# Antibody Fv design against Pseudomonas CsbD

A lone arginine sits on a helix in this binding site, among glutamates, glutamines, histidines and a few nonpolar side chains. The target is the general stress protein CsbD from Pseudomonas, possibly a single domain of it, and the binder is an antibody Fv.

Target sequence: MISFGAPVRKGQWLQQIAAAKATWGKLSEVELRQCQGHAPTLAGMVRQCYAISHEAAEKQVDRFFDKYCV

Starting Fv: VH: QVQLPESGPRLVKPSETLSLTCSVSGESITSGDSFWTWIRQHPGKGLEWIGNILFTGRAAYSPSLKTRLTISIDTSKNQFYLRLNSATAADTAVYYCARTSYIDDDDYGYYDIIDVWGQGTTVTVSS VL: DIVMTQSPLSLPVTPGEPASISCRSSQSLLDSKGRSFLDWYLQKPGQSPQLLIYLASNRASGVPDRFSGSGSGTYFTLKISRVEAEDVGVYYCMQNSHLPRTFGQGTKVEIK

Backbone model:
Amino acid sequence: MISFGAPVRKGQWLQQIAAAKATWGKLSEVELRQCQGHAPTLAGMVRQCYAISHEAAEKQVDRFFDKYCV
Amino acid sequence: QVQLPESGPRLVKPSETLSLTCSVSGESITSGDSFWTWIRQHPGKGLEWIGNILFTGRAAYSPSLKTRLTISIDTSKNQFYLRLNSATAADTAVYYCARTSYIDDDDYGYYDIIDVWGQGTTVTVSS
Amino acid sequence: DIVMTQSPLSLPVTPGEPASISCRSSQSLLDSKGRSFLDWYLQKPGQSPQLLIYLASNRASGVPDRFSGSGSGTYFTLKISRVEAEDVGVYYCMQNSHLPRTFGQGTKVEIK
Repeated sequence: MISFGAPVRKGQWLQQIAAAKATWGKLSEVELRQCQGHAPTLAGMVRQCYAISHEAAEKQVDRFFDKYCV
Repeated sequence: QVQLPESGPRLVKPSETLSLTCSVSGESITSGDSFWTWIRQHPGKGLEWIGNILFTGRAAYSPSLKTRLTISIDTSKNQFYLRLNSATAADTAVYYCARTSYIDDDDYGYYDIIDVWGQGTTVTVSS
Repeated sequence: DIVMTQSPLSLPVTPGEPASISCRSSQSLLDSKGRSFLDWYLQKPGQSPQLLIYLASNRASGVPDRFSGSGSGTYFTLKISRVEAEDVGVYYCMQNSHLPRTFGQGTKVEIK
């Protein structure tokens, strides 16, 4: 079991997994569930998986949360 | 209290595989607040980031090593591993495992820092 | 890859004197929020590296006030206001803006 500081409640994040998978198709559904809505972890996963800059990954994650997890 | 001892053979022959283990103690390797990193230090050339692995098994690699490099994780043993195929003399280095941790920032920032380092293990690639 | 270039590569010092190390990146490390993704590490003799400064100017926990980082974009400086004997070692800058993360060549600080 993974333990995070919890800026987004697990239930809200789990409701958005389909949207997250559609946004970041290279990430598996399993690892998306495992990040438990922890924005820094998700940004790190996006950065590494898509080989983009720190800022670019952060902007994508912020836009996603702004749209789906407000 | 987190410790990251490296282990594995200190001498590797050219063309053989360099294999190292990092045994994590004092923390679960499945912590979502961190990810697990390999860095090496060449004689006279300094530090080089090799790659890292998340608890999920997703790894990222330095492009210069990617074709020969595998990083893996075994959460049940609380260990992660480095495997570098087709070793050459250029792979002679001190190898460090390390923890890279996310910084929780109330402002607009996500960032990560390499905050815990192993003691390092010297690997020599020589006939 | 972003190339990080340190100057000087060797820095003999006298205890009590100030010291300054520069680090230049081949492209900007500055983001739109004003952050520069540059960290400084120190490797003391016989030890593993340790973090000194992150995001150009923030001292890591336990790092003495005599260490300060400054700079933005492509030019960065680490300063030691009064060098102590325990400050000897090799100082590395590292960029964390783009993958792969890359280090400078190191600056060896040693007592004259």

All structures were predicted, and every change in binding was estimated by computation rather than measured. Residues are numbered sequentially along each chain. Antibody residues are labelled VH or VL, and unlabelled residues belong to the target. Each trial was compared with the parent sequence, the best design up to that point.

## Trial 1: VH N52L and VL F37I

Together, VH N52L and VL F37I were predicted to diminish binding sharply. In the parent sequence, VH Asn52 in CDR-H2 hydrogen-bonded to Gln48, and VL Phe37 in CDR-L1 lay against His54. Leucine cannot make that hydrogen bond, but the variant could not be placed reliably, so the cause remained uncertain.

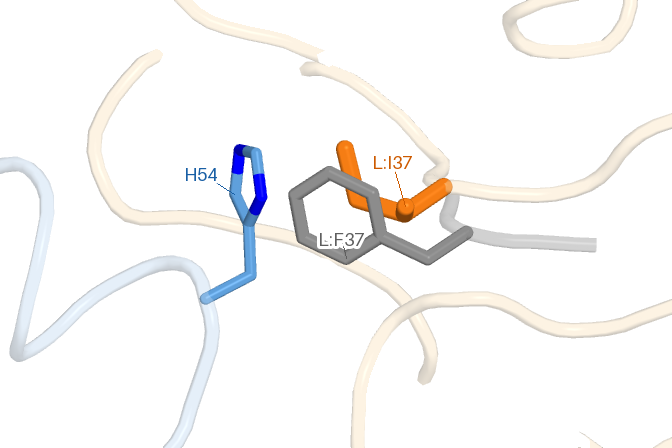
VL F37I beside target His54, with the old side chain gray, the new one orange and the target's residues blue. Here and below, any dashes link polar atoms that lie close in one sampled model; the discussion ignores those that don't recur across predictions.

## Trial 2: VH R58Y and A60R

A large drop in binding was predicted for VH R58Y with VH A60R, both in CDR-H2. VH Arg58 had formed a salt bridge with Glu31 and a hydrogen bond to the Lys26 backbone, while VH Ala60 rested against Gln48. No dependable pose emerged. Losing the charge pair or crowding Gln48 could each have contributed.

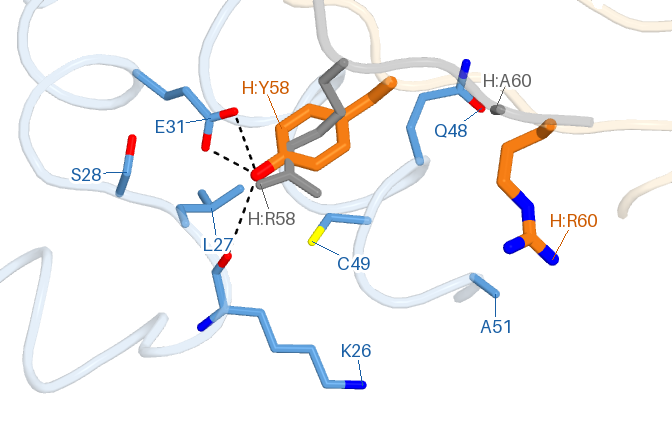
VH R58Y and A60R near Lys26, Glu31, Gln48 and Cys49.

## Trial 3: VH G109Y and VL D31Y

Pairing VH G109Y with VL D31Y was predicted to diminish binding greatly. VH Gly109 in CDR-H3 had only grazed Glu58, and VL Asp31 in CDR-L1 sat near the like charges of Glu55 and Glu58. The variant's pose was uncertain, but the added rings may have been too bulky, outweighing any relief of repulsion.

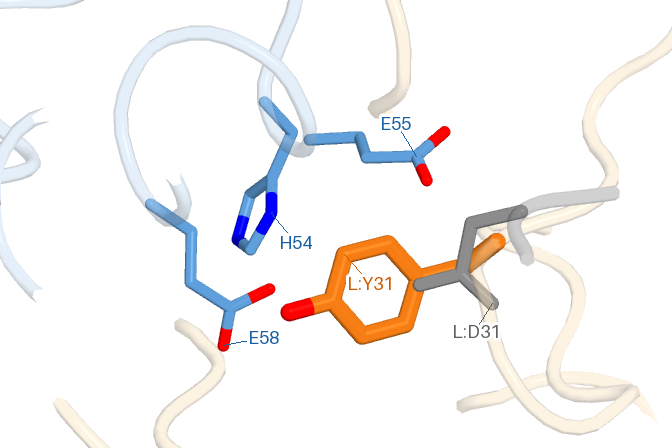
VL D31Y, laid onto the parent's pose, near His54, Glu55 and Glu58.

## Trial 4: VL S97A and L99I

The CDR-L3 replacements VL S97A and VL L99I were predicted to diminish binding. The backbone of VL Ser97 had hydrogen-bonded to Arg47 and His54, which alanine only brushed. Isoleucine at VL 99 kept leucine's contact with Arg47 but lost Gln48. Since alanine has the same backbone groups as serine, the loop probably shifted.

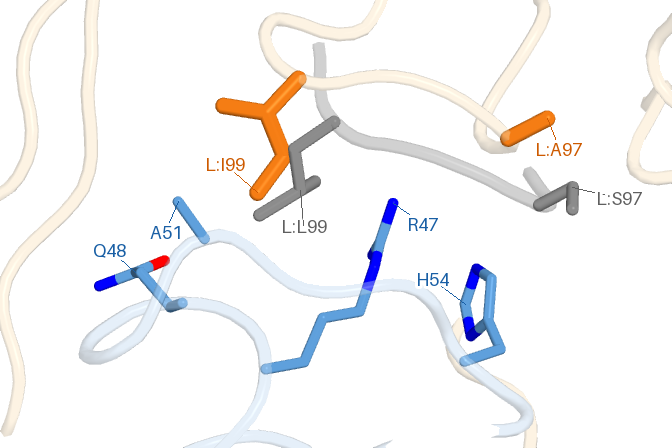
VL S97A and L99I beside Arg47, Gln48 and His54.

## Trial 5: VH G32I

On its own, VH G32I was predicted to boost binding. This CDR-H1 glycine had offered only a backbone hydrogen bond to Thr41. Isoleucine kept it and settled against Cys35, Gln36, His38 and Thr41, apparently filling space that glycine left empty. The variant became the parent sequence.

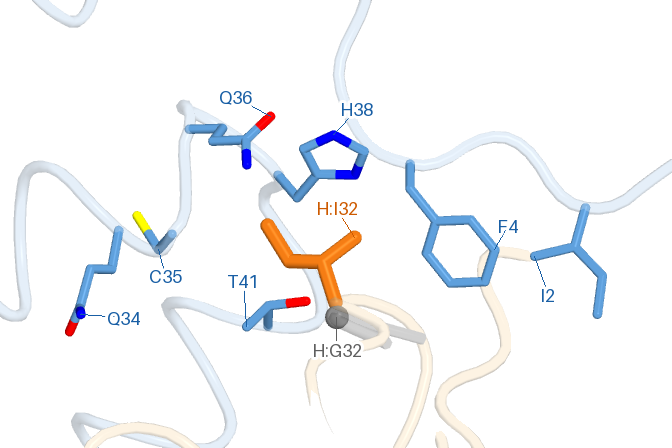
VH G32I among Cys35, Gln36, His38 and Thr41.

## Trial 6: VH D104E and VL F37L

A boost in binding was predicted for VH D104E with VL F37L. In CDR-H3, VH Glu104 stayed against Pro40 and exchanged aspartate's packing with Ser3 for a hydrogen bond between their backbones. VL Leu37 touched His54 as phenylalanine had, so that contact needed no ring. Nearby, VL Lys33 gained a salt bridge with Asp62. Both replacements were carried forward.

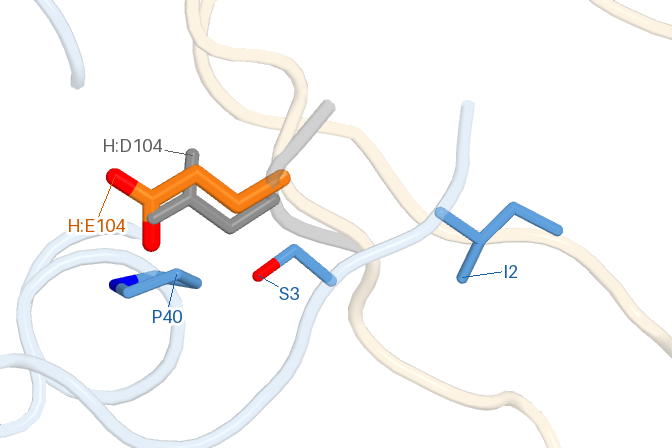
VH D104E near Ser3 and Pro40.

## Trial 7: VH E104D

Reverting with VH E104D left predicted binding about the same. Aspartate gave up the backbone pairing with Ser3 but hydrogen-bonded through its side chain to Ser3 and the Phe4 backbone. Either acid seemed acceptable, which pointed to VL F37L as the likelier source of the preceding gain. The parent sequence kept VH Glu104.

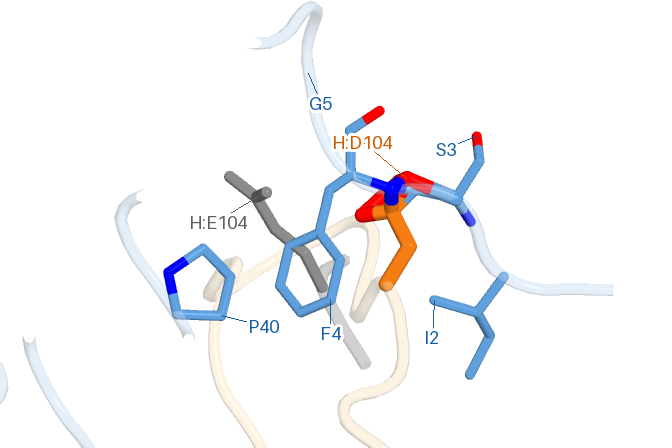
VH E104D beside Ser3, Phe4 and Pro40.

## Trial 8: VH T56Y and D105W

VH T56Y and VH D105W were predicted to diminish binding substantially. Tyrosine at VH 56 in CDR-H2 still met Glu31 and Gln34 and reached Met45, but lost threonine's hydrogen bond to Glu31. VH Asp105 had skimmed Met1, and tryptophan found no lasting partner. The contacts did not fully explain so large a drop.

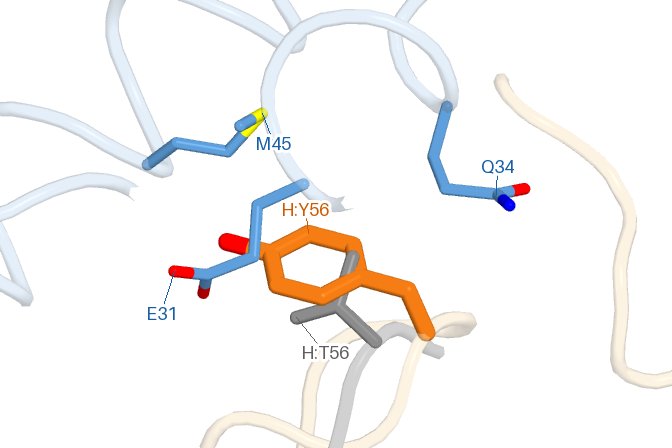
VH T56Y near Glu31, Gln34 and Met45.

## Trial 9: VH D106N and VL S32T

Predicted binding hardly moved with VH D106N and VL S32T. VH 106 made no steady target contact in either form. In CDR-L1, threonine preserved serine's backbone and side-chain hydrogen bonds to Glu55, suggesting that either small hydroxyl residue would serve. Neither replacement was kept.

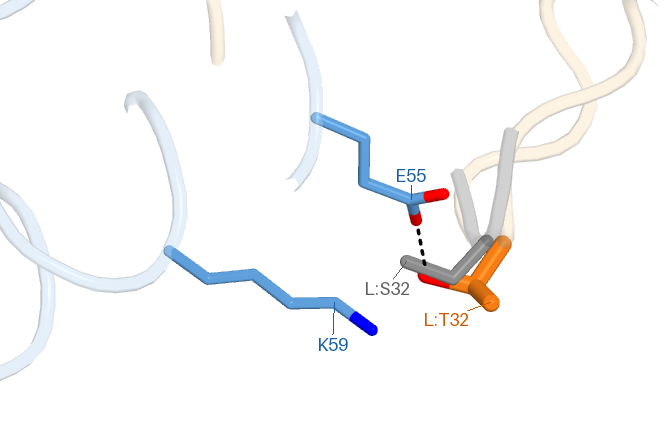
VL S32T beside Glu55 and Lys59.

## Trial 10: VH I32Q and L54E

The combination of VH I32Q and VH L54E was predicted to diminish binding steeply. VH Gln32 hydrogen-bonded to the backbones of Gln34 and Cys35 but lost isoleucine's contact with His38. VH Glu54 hydrogen-bonded to Gln48 and stayed against Met45, where leucine had been. The new bonds probably did not repay the cost of burying polar groups, especially a charge beside methionine.

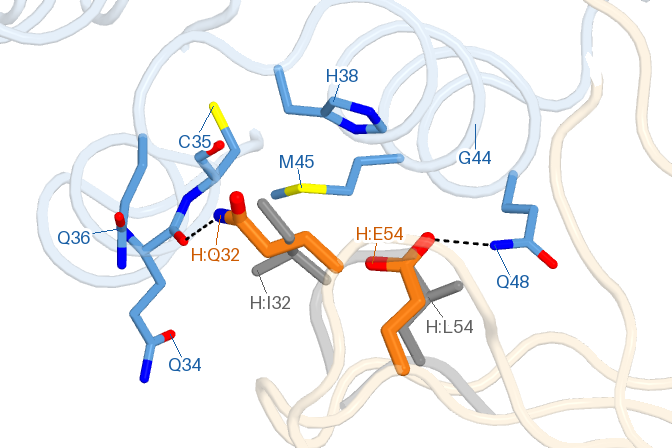
VH I32Q and L54E near Gln34, Cys35, His38, Met45 and Gln48.

## Trial 11: VL S32K and H98E

With VL S32K and VL H98E, binding was predicted to diminish. Lysine kept the backbone bond to Glu55 but lost serine's side-chain bond, and formed no salt bridge despite the opposite charge. VL Glu98 in CDR-L3 largely withdrew from Ser53, which histidine had leaned against. Either loss could have mattered.

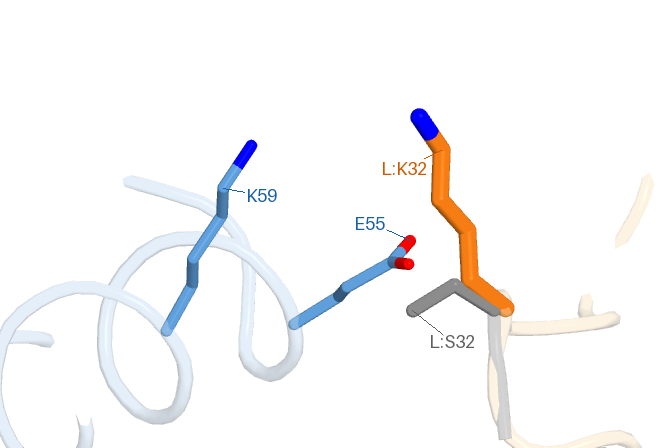
VL S32K near Glu55 and Lys59.

## Trial 12: VH R58Y and A60N

VH R58Y, now with VH A60N, was predicted to diminish binding markedly. Tyrosine lay against Gln48 and Cys49, without arginine's salt bridge to Glu31 or its hydrogen bond to Lys26. VH Asn60 added a bond to the Gln48 backbone, which apparently could not compensate.

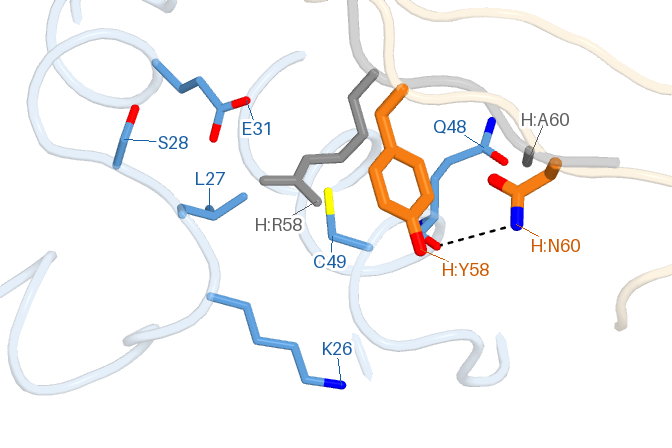
VH R58Y and A60N beside Lys26, Glu31, Gln48 and Cys49.

## Trial 13: VH D33N and VL R101H

Little change in binding was predicted for VH D33N with VL R101H. VH 33 in CDR-H1 traded contact with Phe4 for a faint touch of His38. Histidine at VL 101 removed a positive charge near Arg47, but either that repulsion was minor or losses elsewhere offset the relief. The parent sequence stood.

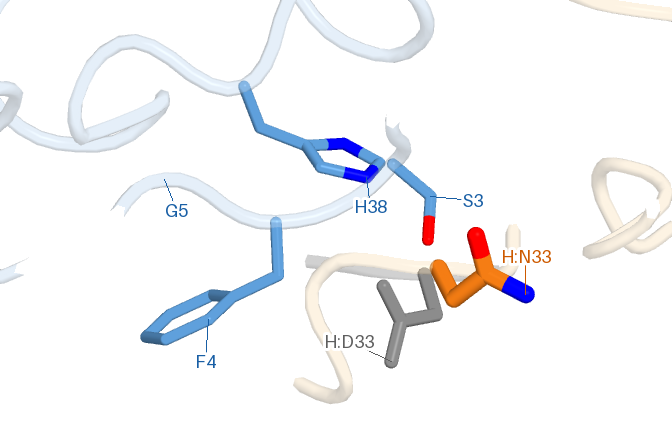
VH D33N near Phe4 and His38.

## Trial 14: VH R58I and Y110T

Binding was predicted to diminish greatly under VH R58I and VH Y110T. Isoleucine touched Glu31 and Met45 but could not reproduce arginine's polar bonds. In CDR-H3, VH Tyr110 had spanned Ala39, Pro40, Ala43, Glu58 and Val61 and hydrogen-bonded to Asp62. Threonine kept the backbone bonds and added one to Glu58, but of that nonpolar surface it reached only Pro40.

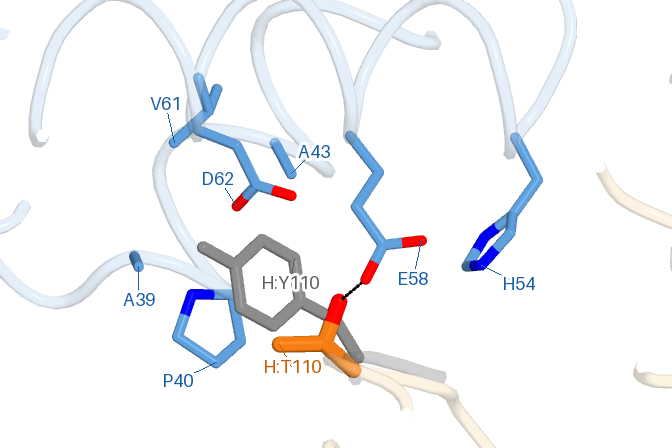
VH Y110T near Ala39, Pro40, Ala43, Glu58, Val61 and Asp62.

## Trial 15: VH L54F and Y102F

Together, VH L54F and VH Y102F were predicted to boost binding. VH Phe54 retained leucine's contacts with Met45 and Gln48 and extended over Thr41 and Gly44, plausibly because glycine leaves room for a ring. VH Phe102 in CDR-H3 stayed against Pro40 and Thr41 without the hydroxyl, though it lost Gly44. Their separate shares were unknown, and both entered the parent sequence.

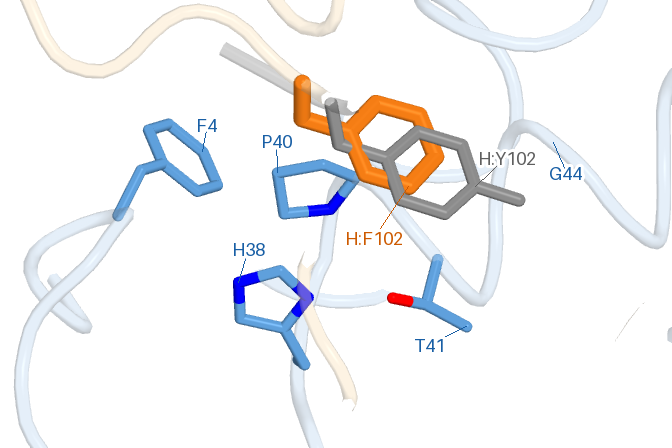
VH Y102F beside Pro40, Thr41 and Gly44.

## Trial 16: VH T30S and F55V

VH T30S with VH F55V was predicted to diminish binding. VH 30 had no steady target contact before or after. VH Phe55 in CDR-H2 had rested on Gln34, and valine seemed too short to reach it.

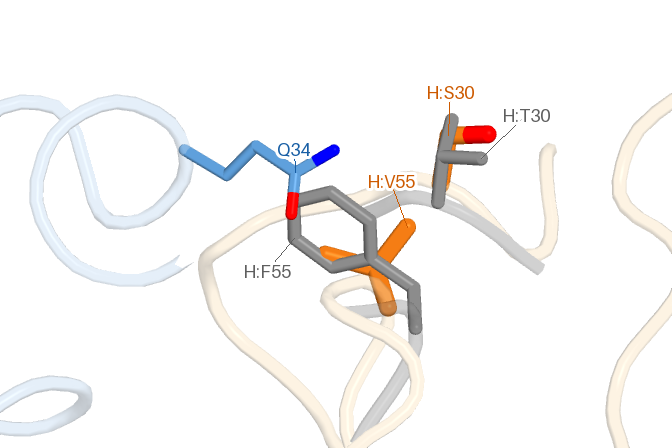
VH F55V and T30S, with Gln34.

## Trial 17: VH F35L and Y108G

Binding was predicted to stay roughly level with VH F35L and VH Y108G. Both lay at the margins: VH Phe35 had no steady contact and leucine only grazed Gln48, while glycine gave up a faint touch of Phe4 by VH Tyr108. Neither replacement was adopted.

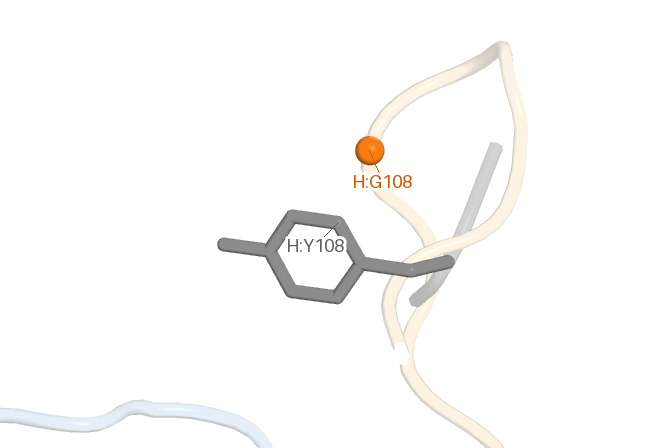
VH Y108G, with the old binder laid onto the new pose and no target residue close enough to draw.

## Trial 18: VH F55V and VL A60F

Combining VH F55V with VL A60F was predicted to diminish binding. VL 60 in CDR-L2 stayed clear of the target in both forms. Valine again lost Gln34, and the backbone bond from VH Arg58 to Gln48 disappeared, as it also had in trial 16. The repetition made VH F55V the likely cause.

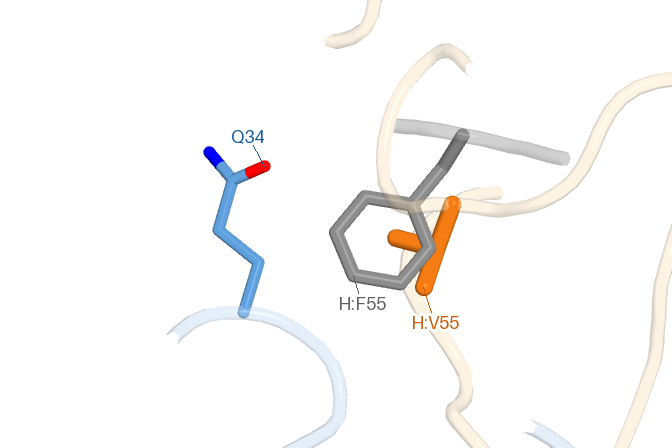
VH F55V near Gln34.

## Final design

The best design came from trial 15 and carried VH G32I, L54F, Y102F and D104E with VL F37L. It was predicted to bind far better than the starting Fv, with a confidently modelled interface.

Final Fv: VH: QVQLPESGPRLVKPSETLSLTCSVSGESITSIDSFWTWIRQHPGKGLEWIGNIFFTGRAAYSPSLKTRLTISIDTSKNQFYLRLNSATAADTAVYYCARTSFIEDDDYGYYDIIDVWGQGTTVTVSS VL: DIVMTQSPLSLPVTPGEPASISCRSSQSLLDSKGRSLLDWYLQKPGQSPQLLIYLASNRASGVPDRFSGSGSGTYFTLKISRVEAEDVGVYYCMQNSHLPRTFGQGTKVEIK

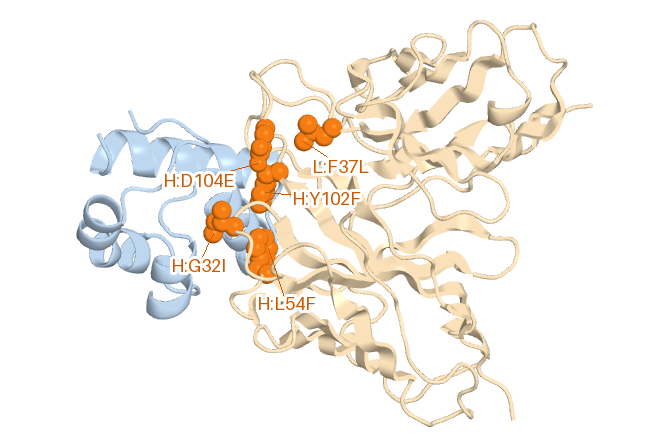
The final complex, with the target pale blue, the binder pale orange and side chains that differ from the start as orange spheres.

## What the target wants from a binder

The predictions favored nonpolar coverage from Gln34 to Met45: isoleucine at VH 32 against Cys35, His38 and Thr41, and phenylalanines at VH 54 over Gly44 and Met45, VH 55 on Gln34 and VH 102 on Pro40. The best designs also kept VH Tyr110, whose ring covered Ala39, Pro40, Ala43 and Val61 while its hydroxyl could reach Asp62. Leucine at VL 37 sufficed against His54.

Around this patch, the favored models retained matched polar partners: VH Arg58 for Glu31, VH Asn52 for Gln48, VH Asp112 and VL Asn96 for Arg47, VL Lys33 and Arg35 for Glu58, and a small hydroxyl residue at VL 32 for Glu55. Several of these were never varied.

The predictions disfavored variants that removed VH Arg58, shortened VH 55 or 110, made VH 32 and 54 polar, disturbed VL 97 to 99, or introduced tyrosine at VH 56, VH 109 or VL 31. All of those replacements came in pairs, so individual blame remained an inference.